# Mutating a minibinder against the Trichuris F-ATPase delta subunit

The binder covers a surface of the Trichuris F-ATPase delta subunit where a helix lies beside strands and loops, mixing hydrophobic side chains with glutamates. All structures and outcomes here are computed, so experiments might find different effects.

Target: MLPNMLKCGIQRIGWLSSSVRQFATGEVADKICLTFASSSKVFYKQEDVQQVNVPTIDGEVGIYPTHVPLIGVLKPGVVTVTGVDNDVKKFFVSSGSLAINEDSSVQLLAEEACTVEELDLQQCELGLEKAKSETAAGDEKAQAENAIALEVYEALVKACHEAA

Starting binder: SEEKEKIELRRKLISIIILFAQGYKNPKSDEEKFKKFMVRFVKVIFSDDPEKAEELLKEIENMDKEELLKLFEKLKESL

Backbone model:
């Protein structure tokens, strides 16, 4: 489990390989080397991007090539990736981890993730309405589960609207 | 213990919600995507019974689209 702050599987593999993300721009590679994956799918594998915006439990983090090192915890919300050609892709993530390393590599590992285009707005709205209607129902456990559902469905509906 | 159980339940609930947010898009039109979805869905639902999960995953490999839809509806009802 997390208990684990067990960092034993996380390594700085390939950071300082000299495959510098150079340099169509001349003197300095100024891109992020992004690895972004969920338990079932790899969205980016050591791919150059310009910017990543990530929802963490401590707030939204905007990542640029010169960001200081950071380890963070994801919360349900939207990850925005701006590619080197200024193409913007948006993803919804559940929970997971973020690591920003000194060499401008970034690892973003989520338990569940999908593109925002994969989300079904009607299903998200139905889930939100159900969670709202059940707010006061049930015992303490049911109310806690409903509060989680409300939070996640609100974030999902917001993500669907922002994709438009 | 009880705290770990609450954390695991939250994680499972969030995963199920995100899968449901994707799972109703026209599954009949893309069998490969639906099969991948079903694999993930079974792993989440039976995260506490890996032997049952593995058994169902083997069955899913050989199911056609209509069998997958029937299994999906059956599992949804058990939630």
């Amino acid at each position: 489990m997390l208990p684990n702050m067990l960092k034993c599987g996380i390594q700085r593999i390939g950071w300082l390989s000299s495959s510098v993300r150079q340099f169509a721009t001349g003197e300095v590679a100024d891109k992020i080397c992004l690895t972004f994956a969920s338990s079932s799918k790899v969205f980016y594998k050591q791919e150059d991007v310009q910017q990543v915006n990530v929802p963490t439990i401590d707030g939204e983090v905007g990542i640029y090539p010169t960001h200081v090192p950071l380890i963070g915890v994801l919360k349900p919300g939207v990850v925005t990736v701006t590619g080197v050609d200024n193409d913007v892709k948006k993803f919804f993530v559940s929970s997971g981890s973020l690591a920003i390393n000194e060499d401008s590599s970034v690892q973003l590992l989520a338990e569940e993730a999908c593109t925002v285009e994969e989300l079904d707005l009607q299903q998200c709205e139905l889930g939100l309405e159900k969670a709202k209607s059940e707010t006061a129902a049930g015992d303490e456990k049911a109310q806690a589960e409903n509060a989680i559902a409300l939070e996640v469905y609100e974030a999902l509906v917001k993500a669907c609207h922002e994709a438009a | 213990s009880e705290e770990k159980e609450k954390i695991e339940l939250r994680r499972k609930l969030i995963s199920i919600i995100i899968l449901f947010a994707q799972g109703y898009k026209n599954p009949k039109s893309d069998e490969e995507k639906f099969k991948k979805f079903m694999v993930r869905f079974v792993k989440v639902i039976f995260s506490d019974d890996p032997e049952k999960a593995e058994e169902l995953l083997k069955e899913i490999e050989n199911m056609d689209k209509e069998e997958l839809l029937k299994l999906f509806e059956k599992l949804k009802e058990s939630l």

Each mutant is built from and compared with the best design so far, the parent sequence. Mutations are in the binder, and are kept only where stated.

## Mutant 1

If we mutate leucine 9 to methionine, do we lose predicted affinity?

Prediction: Yes, it falls sharply. Leu9 only grazes target Lys141 and Glu145, yet the mutant has no reliable pose. Such light contacts do not explain the loss.

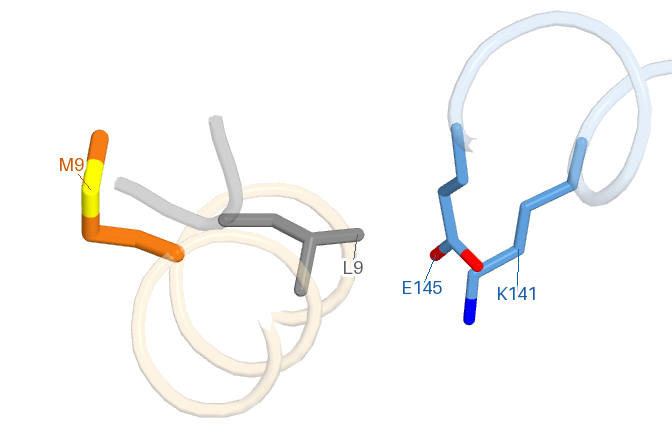
Leucine 9 to methionine by target Lys141 and Glu145, with the old side chain gray, the new orange and target residues blue. Only one of the repeated predictions is pictured each time, with dashes for its possible hydrogen bonds; the text goes by what most predictions agree on, which may be fewer bonds.

## Mutant 2

Do serine 15 to arginine and lysine 76 to phenylalanine leave the target bound more firmly in the model?

Prediction: Yes, more firmly. Ser15 merely brushes target Glu111 and Glu112. The longer, positive Arg15 packs against both, forms a salt bridge with Glu112 and hydrogen-bonds to target Ser39. Position 76 has no stable contact before or after, so arginine is the likelier contributor, though it is not tested alone. Both mutations enter the parent sequence.

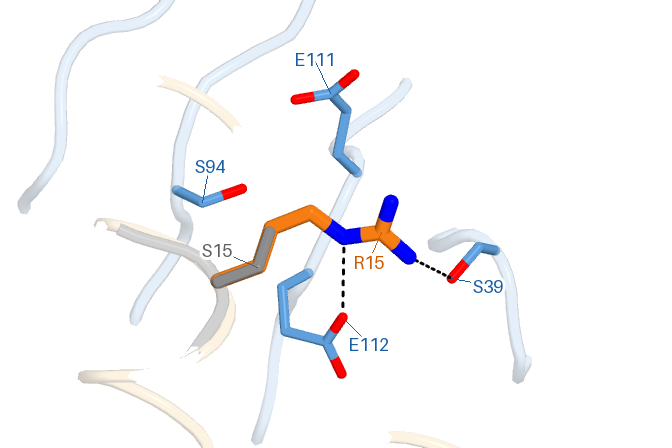
Serine 15 to arginine by target Ser39, Glu111 and Glu112.

## Mutant 3

Does the mutant with leucine 9 to isoleucine and isoleucine 18 to arginine lose predicted affinity?

Prediction: Yes, a great deal. In the parent, Leu9 rests on target Glu145, and Ile18 on target Phe92, Ser94 and Glu112. No convincing pose remains. Burying a charge beside Phe92 may be costly, but either mutation could be responsible.

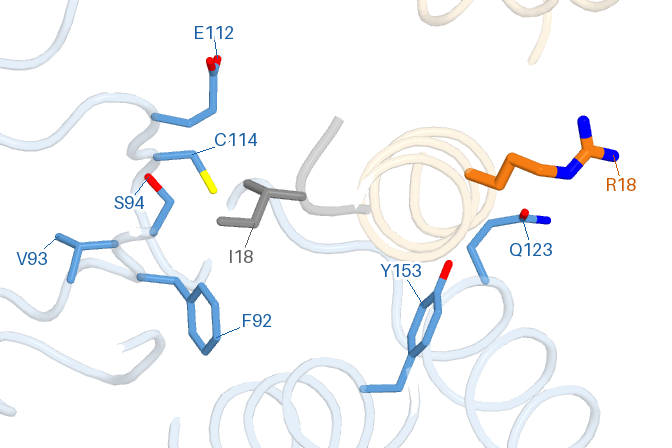
Isoleucine 18 to arginine by target Phe92, Ser94 and Glu112.

## Mutant 4

Should serine 1 to glutamine with arginine 15 to threonine be considered a predicted gain of binding?

Prediction: No, it loses binding. Position 1 stays off the interface. The short, neutral Thr15 still touches target Glu112 but lacks the salt bridge and the Ser39 hydrogen bond, which probably accounts for the decline.

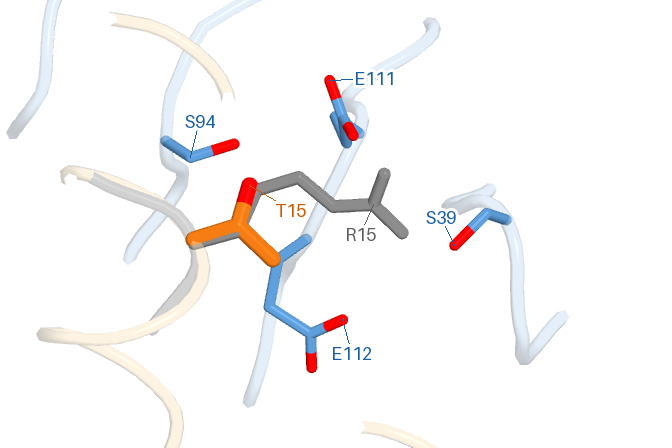
Arginine 15 to threonine by target Ser39, Glu111 and Glu112.

## Mutant 5

If we mutate isoleucine 14 to arginine, do we lose predicted affinity?

Prediction: No, it is roughly kept. Ile14, in the first helix, sits against target Pro76, Ser94, Ile148 and Val152. Arg14 retains only Pro76 and Ile148. New contacts from binder Ile18, Phe72 and Phe76 to target Val93, Gln123 and Leu126, respectively, may compensate. The parent stays unchanged.

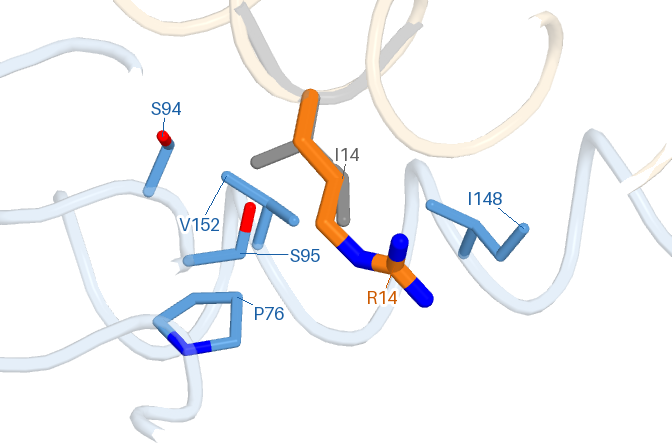
Isoleucine 14 to arginine by target Pro76, Ser94, Ile148 and Val152.

## Mutant 6

Do leucine 9 to asparagine and arginine 15 to asparagine tighten modelled binding?

Prediction: No, they loosen it. Asn9 lets go of target Glu145. Asn15 hydrogen-bonds to target Ser94 and Glu111, but the Glu112 salt bridge and Ser39 bond are gone. Neutral hydrogen bonds may be a poor substitute for charge, although position 9 could share the blame.

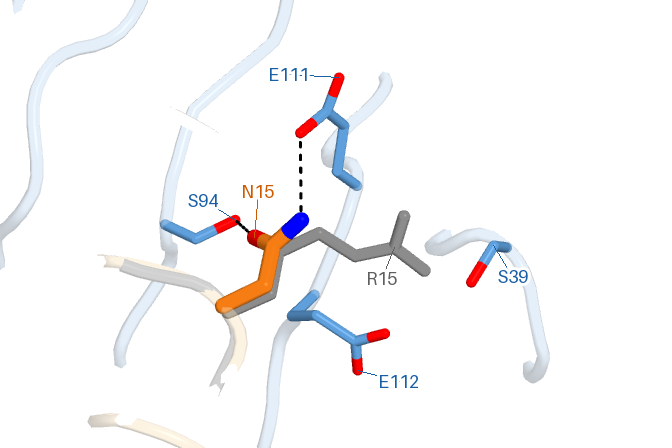
Arginine 15 to asparagine by target Ser39, Ser94, Glu111 and Glu112.

## Mutant 7

Does the mutant with isoleucine 17 to valine and arginine 40 to methionine lose predicted affinity?

Prediction: Yes, heavily. Ile17 nestles against Ala149, Val152 and Tyr153 on the target helix, while Arg40, in the binder's second helix, pairs with target Glu112. With one shortened and the other uncharged, the binder's placement is uncertain, and the two effects cannot be separated.

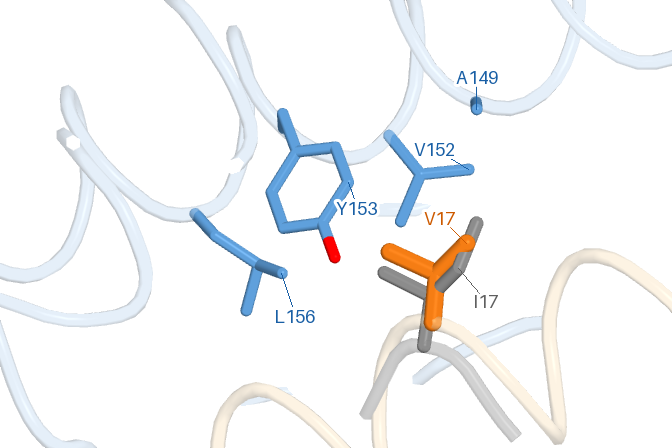
Isoleucine 17 to valine by target Ala149, Val152 and Tyr153.

## Mutant 8

Is arginine 15 to leucine with glutamine 22 to lysine a predicted gain of binding?

Prediction: No, it is a large loss. Leucine cannot reproduce Arg15's polar bonds, and lysine adds a charge where Gln22 lies against target Cys114 and Glu118. Either may explain why no dependable pose emerges.

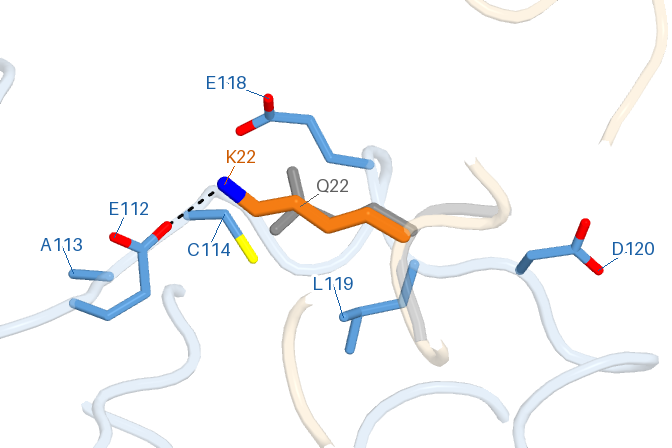
Glutamine 22 to lysine by target Cys114 and Glu118.

## Mutant 9

If we mutate glutamine 22 to methionine and leucine 79 to methionine, do we lose predicted affinity?

Prediction: No, we gain it. Met22 keeps target Cys114, a plausible partner for a nonpolar chain, though not Glu118. At the binder's tail, previously free of steady contacts, Met79 makes a backbone hydrogen bond to target Lys130. Binder Lys25 also gains target Leu119 and Asp120, and Phe72 gains Gln123. Neither mutation can be credited alone, and both join the parent sequence.

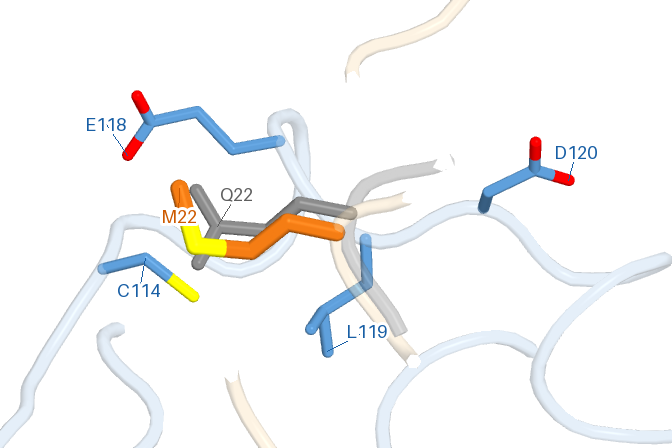
Glutamine 22 to methionine by target Cys114 and Glu118.

## Mutant 10

Does arginine 40 to threonine leave the target bound more firmly in the model?

Prediction: No, far less firmly. Arg40 packs against target Ser40 and forms a salt bridge with Glu112, which Thr40 scarcely reaches. Binder Leu19, Lys25 and Phe72 also shed contacts. This single mutation suggests that a long, positive side chain here steadies the wider interface.

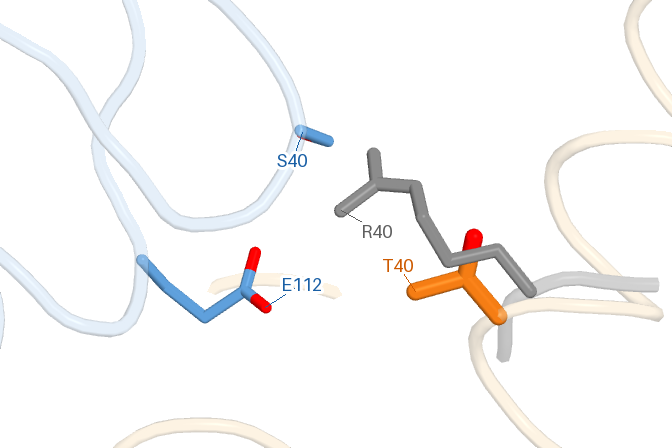
Arginine 40 to threonine by target Ser40 and Glu112.

## Mutant 11

Does the mutant with arginine 40 to glutamine and phenylalanine 76 to histidine lose predicted affinity?

Prediction: Yes, affinity is lost. Gln40 forms no salt bridge and only skims target Ser40. In this parent, Phe76 on the fourth helix covers target Leu126, Gly127 and Lys130, whereas the more polar His76 makes no lasting contact. Both losses may matter.

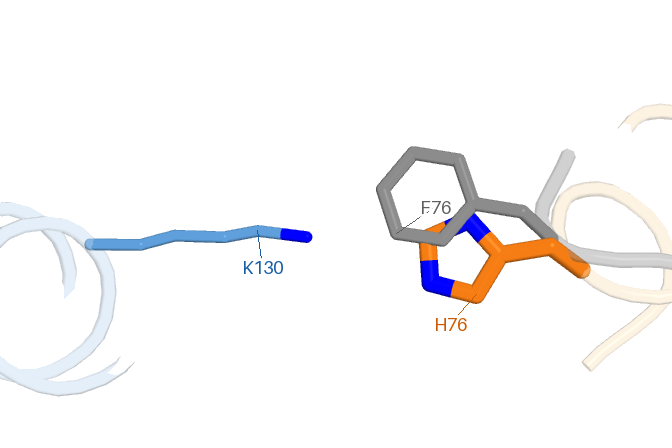
Phenylalanine 76 to histidine by target Lys130.

## Mutant 12

Should leucine 9 to phenylalanine with isoleucine 17 to phenylalanine count as a predicted gain of binding?

Prediction: No, binding drops steeply. The binder adopts a different pose, with neither ring steadily touching the target. Phenylalanine may be too bulky for Ile17's place against target Ala149, Val152 and Tyr153, though position 9 is also suspect.

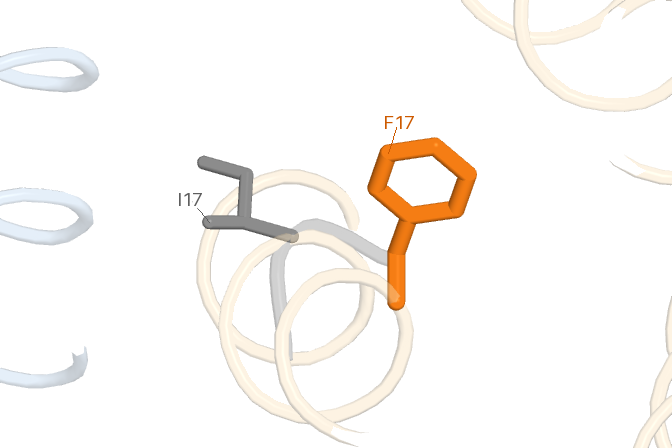
Isoleucine 17 to phenylalanine, with no target residue close enough to draw.

## Mutant 13

If we mutate tyrosine 24 to lysine, do we lose predicted affinity?

Prediction: No, we gain it. Tyr24, in the loop after the first helix, has no stable target contact, while Lys24 lightly touches target Asp120 and Gln123. Attraction to the aspartate may help, but the contact is too faint to be sure. Lys24 enters the parent sequence.

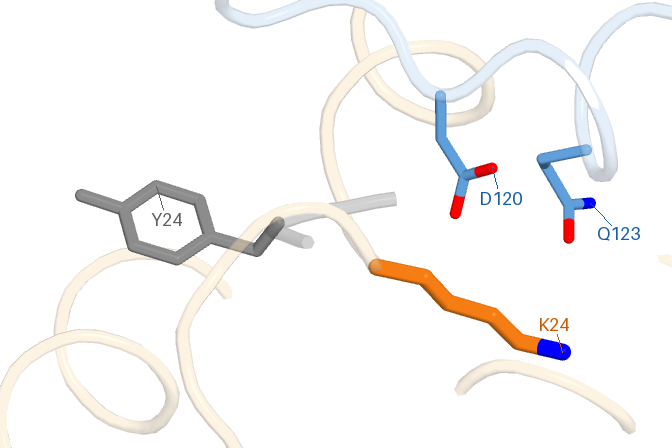
Tyrosine 24 to lysine by target Asp120 and Gln123.

## Mutant 14

Do isoleucine 17 to tryptophan and phenylalanine 20 to isoleucine strengthen modelled binding?

Prediction: No, they weaken it greatly. No trustworthy pose is found. Phe20 only brushes target Gln123 and Tyr153, so crowding by tryptophan at Ile17's site is the likelier cause, though unproven.

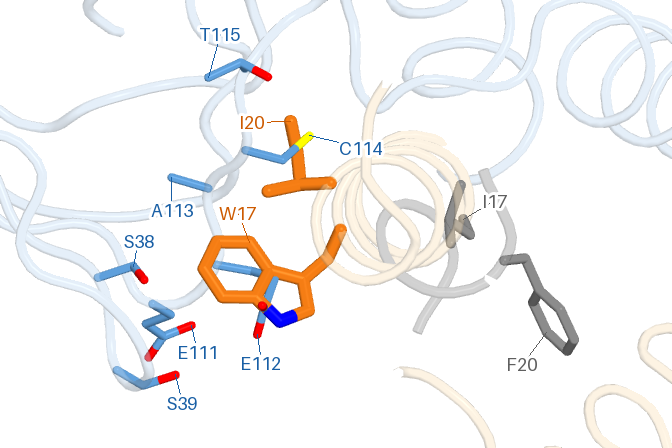
Isoleucine 17 to tryptophan and phenylalanine 20 to isoleucine, overlaid on the parent's pose, with target Ser39, Glu112 and Cys114.

## Mutant 15

Does the mutant with arginine 10 to phenylalanine and arginine 11 to asparagine lose predicted affinity?

Prediction: Yes, severely. Phe10 preserves the packing on target Ile148, but Asn11 gives up the Glu111 salt bridge and only grazes target Ser95 and Glu111. The pose shifts, and binder Met22 and Lys25 leave target Glu118. Removing positive charge from an acidic neighborhood is a plausible cause.

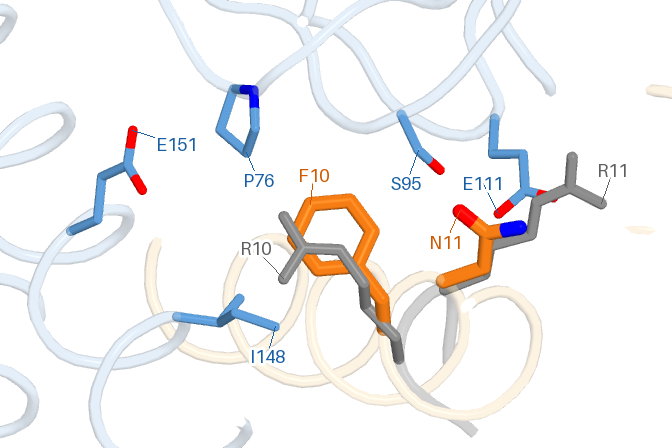
Arginine 10 to phenylalanine and arginine 11 to asparagine by target Glu111, Ile148 and Glu151.

## Mutant 16

Is isoleucine 16 to alanine a predicted gain of binding?

Prediction: No, it loses binding. Neither residue steadily contacts the target. Binder Leu9 and Phe20 gain contacts, but Arg15 loses its bond to target Ser39, and binder Met22 and Phe72 lose packing. The effect seems indirect, perhaps through the binder's own core.

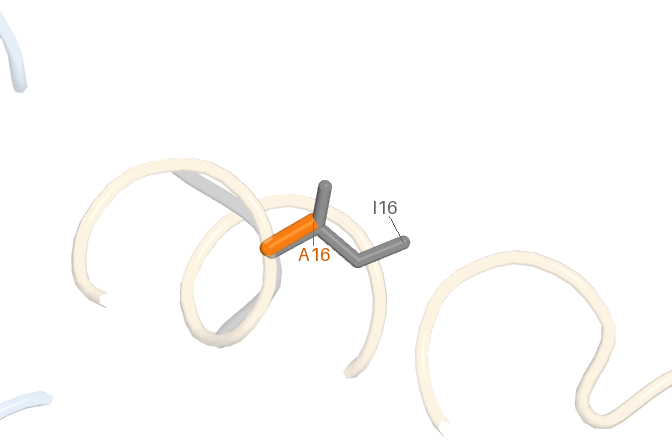
Isoleucine 16 to alanine, with no target residue close enough to draw.

## Mutant 17

If we mutate isoleucine 14 to arginine in the current parent, do we lose predicted affinity?

Prediction: Yes, it falls sharply. Ile14 still lies against target Pro76, Ser94, Ile148 and Val152, but this time arginine yields no credible pose. The contacts do not explain the difference from mutant 5; tolerance apparently depends on the surrounding sequence.

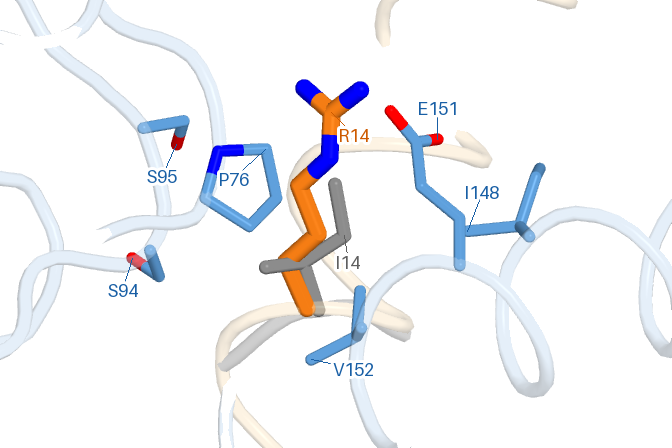
Isoleucine 14 to arginine by target Pro76, Ser94, Ile148 and Val152.

## Mutant 18

Do isoleucine 17 to alanine and phenylalanine 76 to lysine leave the target bound more firmly in the model?

Prediction: No, much less firmly. Ala17 keeps target Val152 and Tyr153 but loses Ala149. Lys76 abandons target Leu126, Gly127 and Lys130, just skimming Gln123. Binder Ile14, Arg15 and Phe72 lose contacts too, despite gains by Leu9 and Phe20. Reduced hydrophobic packing at either site could be responsible.

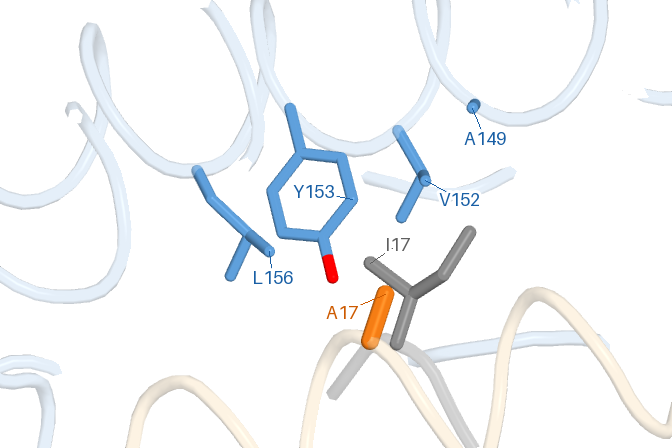
Isoleucine 17 to alanine by target Ala149, Val152 and Tyr153.

## What the target wants

Mutant 13 is the best design, carrying Arg15, Met22, Lys24, Phe76 and Met79. It has a confidently modelled interface and is predicted to bind far better than the start.

Final binder: SEEKEKIELRRKLIRIIILFAMGKKNPKSDEEKFKKFMVRFVKVIFSDDPEKAEELLKEIENMDKEELLKLFEKLFESM

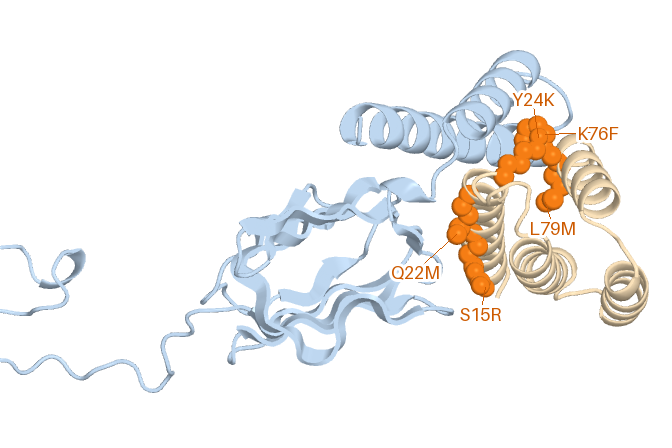
The final complex, with the target pale blue, the binder pale orange and side chains that differ from the start as orange spheres.

The predictions favor a medium-sized aliphatic stripe along the first helix: Leu13, Ile14 and Ile17 against the target helix, and Ile18 against target Phe92. Beside it, they favor long, positive side chains, with Arg11 pairing with target Glu111, and Arg15 and Arg40 with target Glu112. At the edges, they favor lysine at 24 near target Asp120 and, on evidence from paired mutations, methionine at 22 on target Cys114 and phenylalanine at 76 on target Leu126.

They argue against neutralizing those arginines, putting charge into the stripe, or making position 17 larger or smaller, although that position is never changed alone. Leu9 and Ile16 are also best preserved, despite touching the target little or not at all.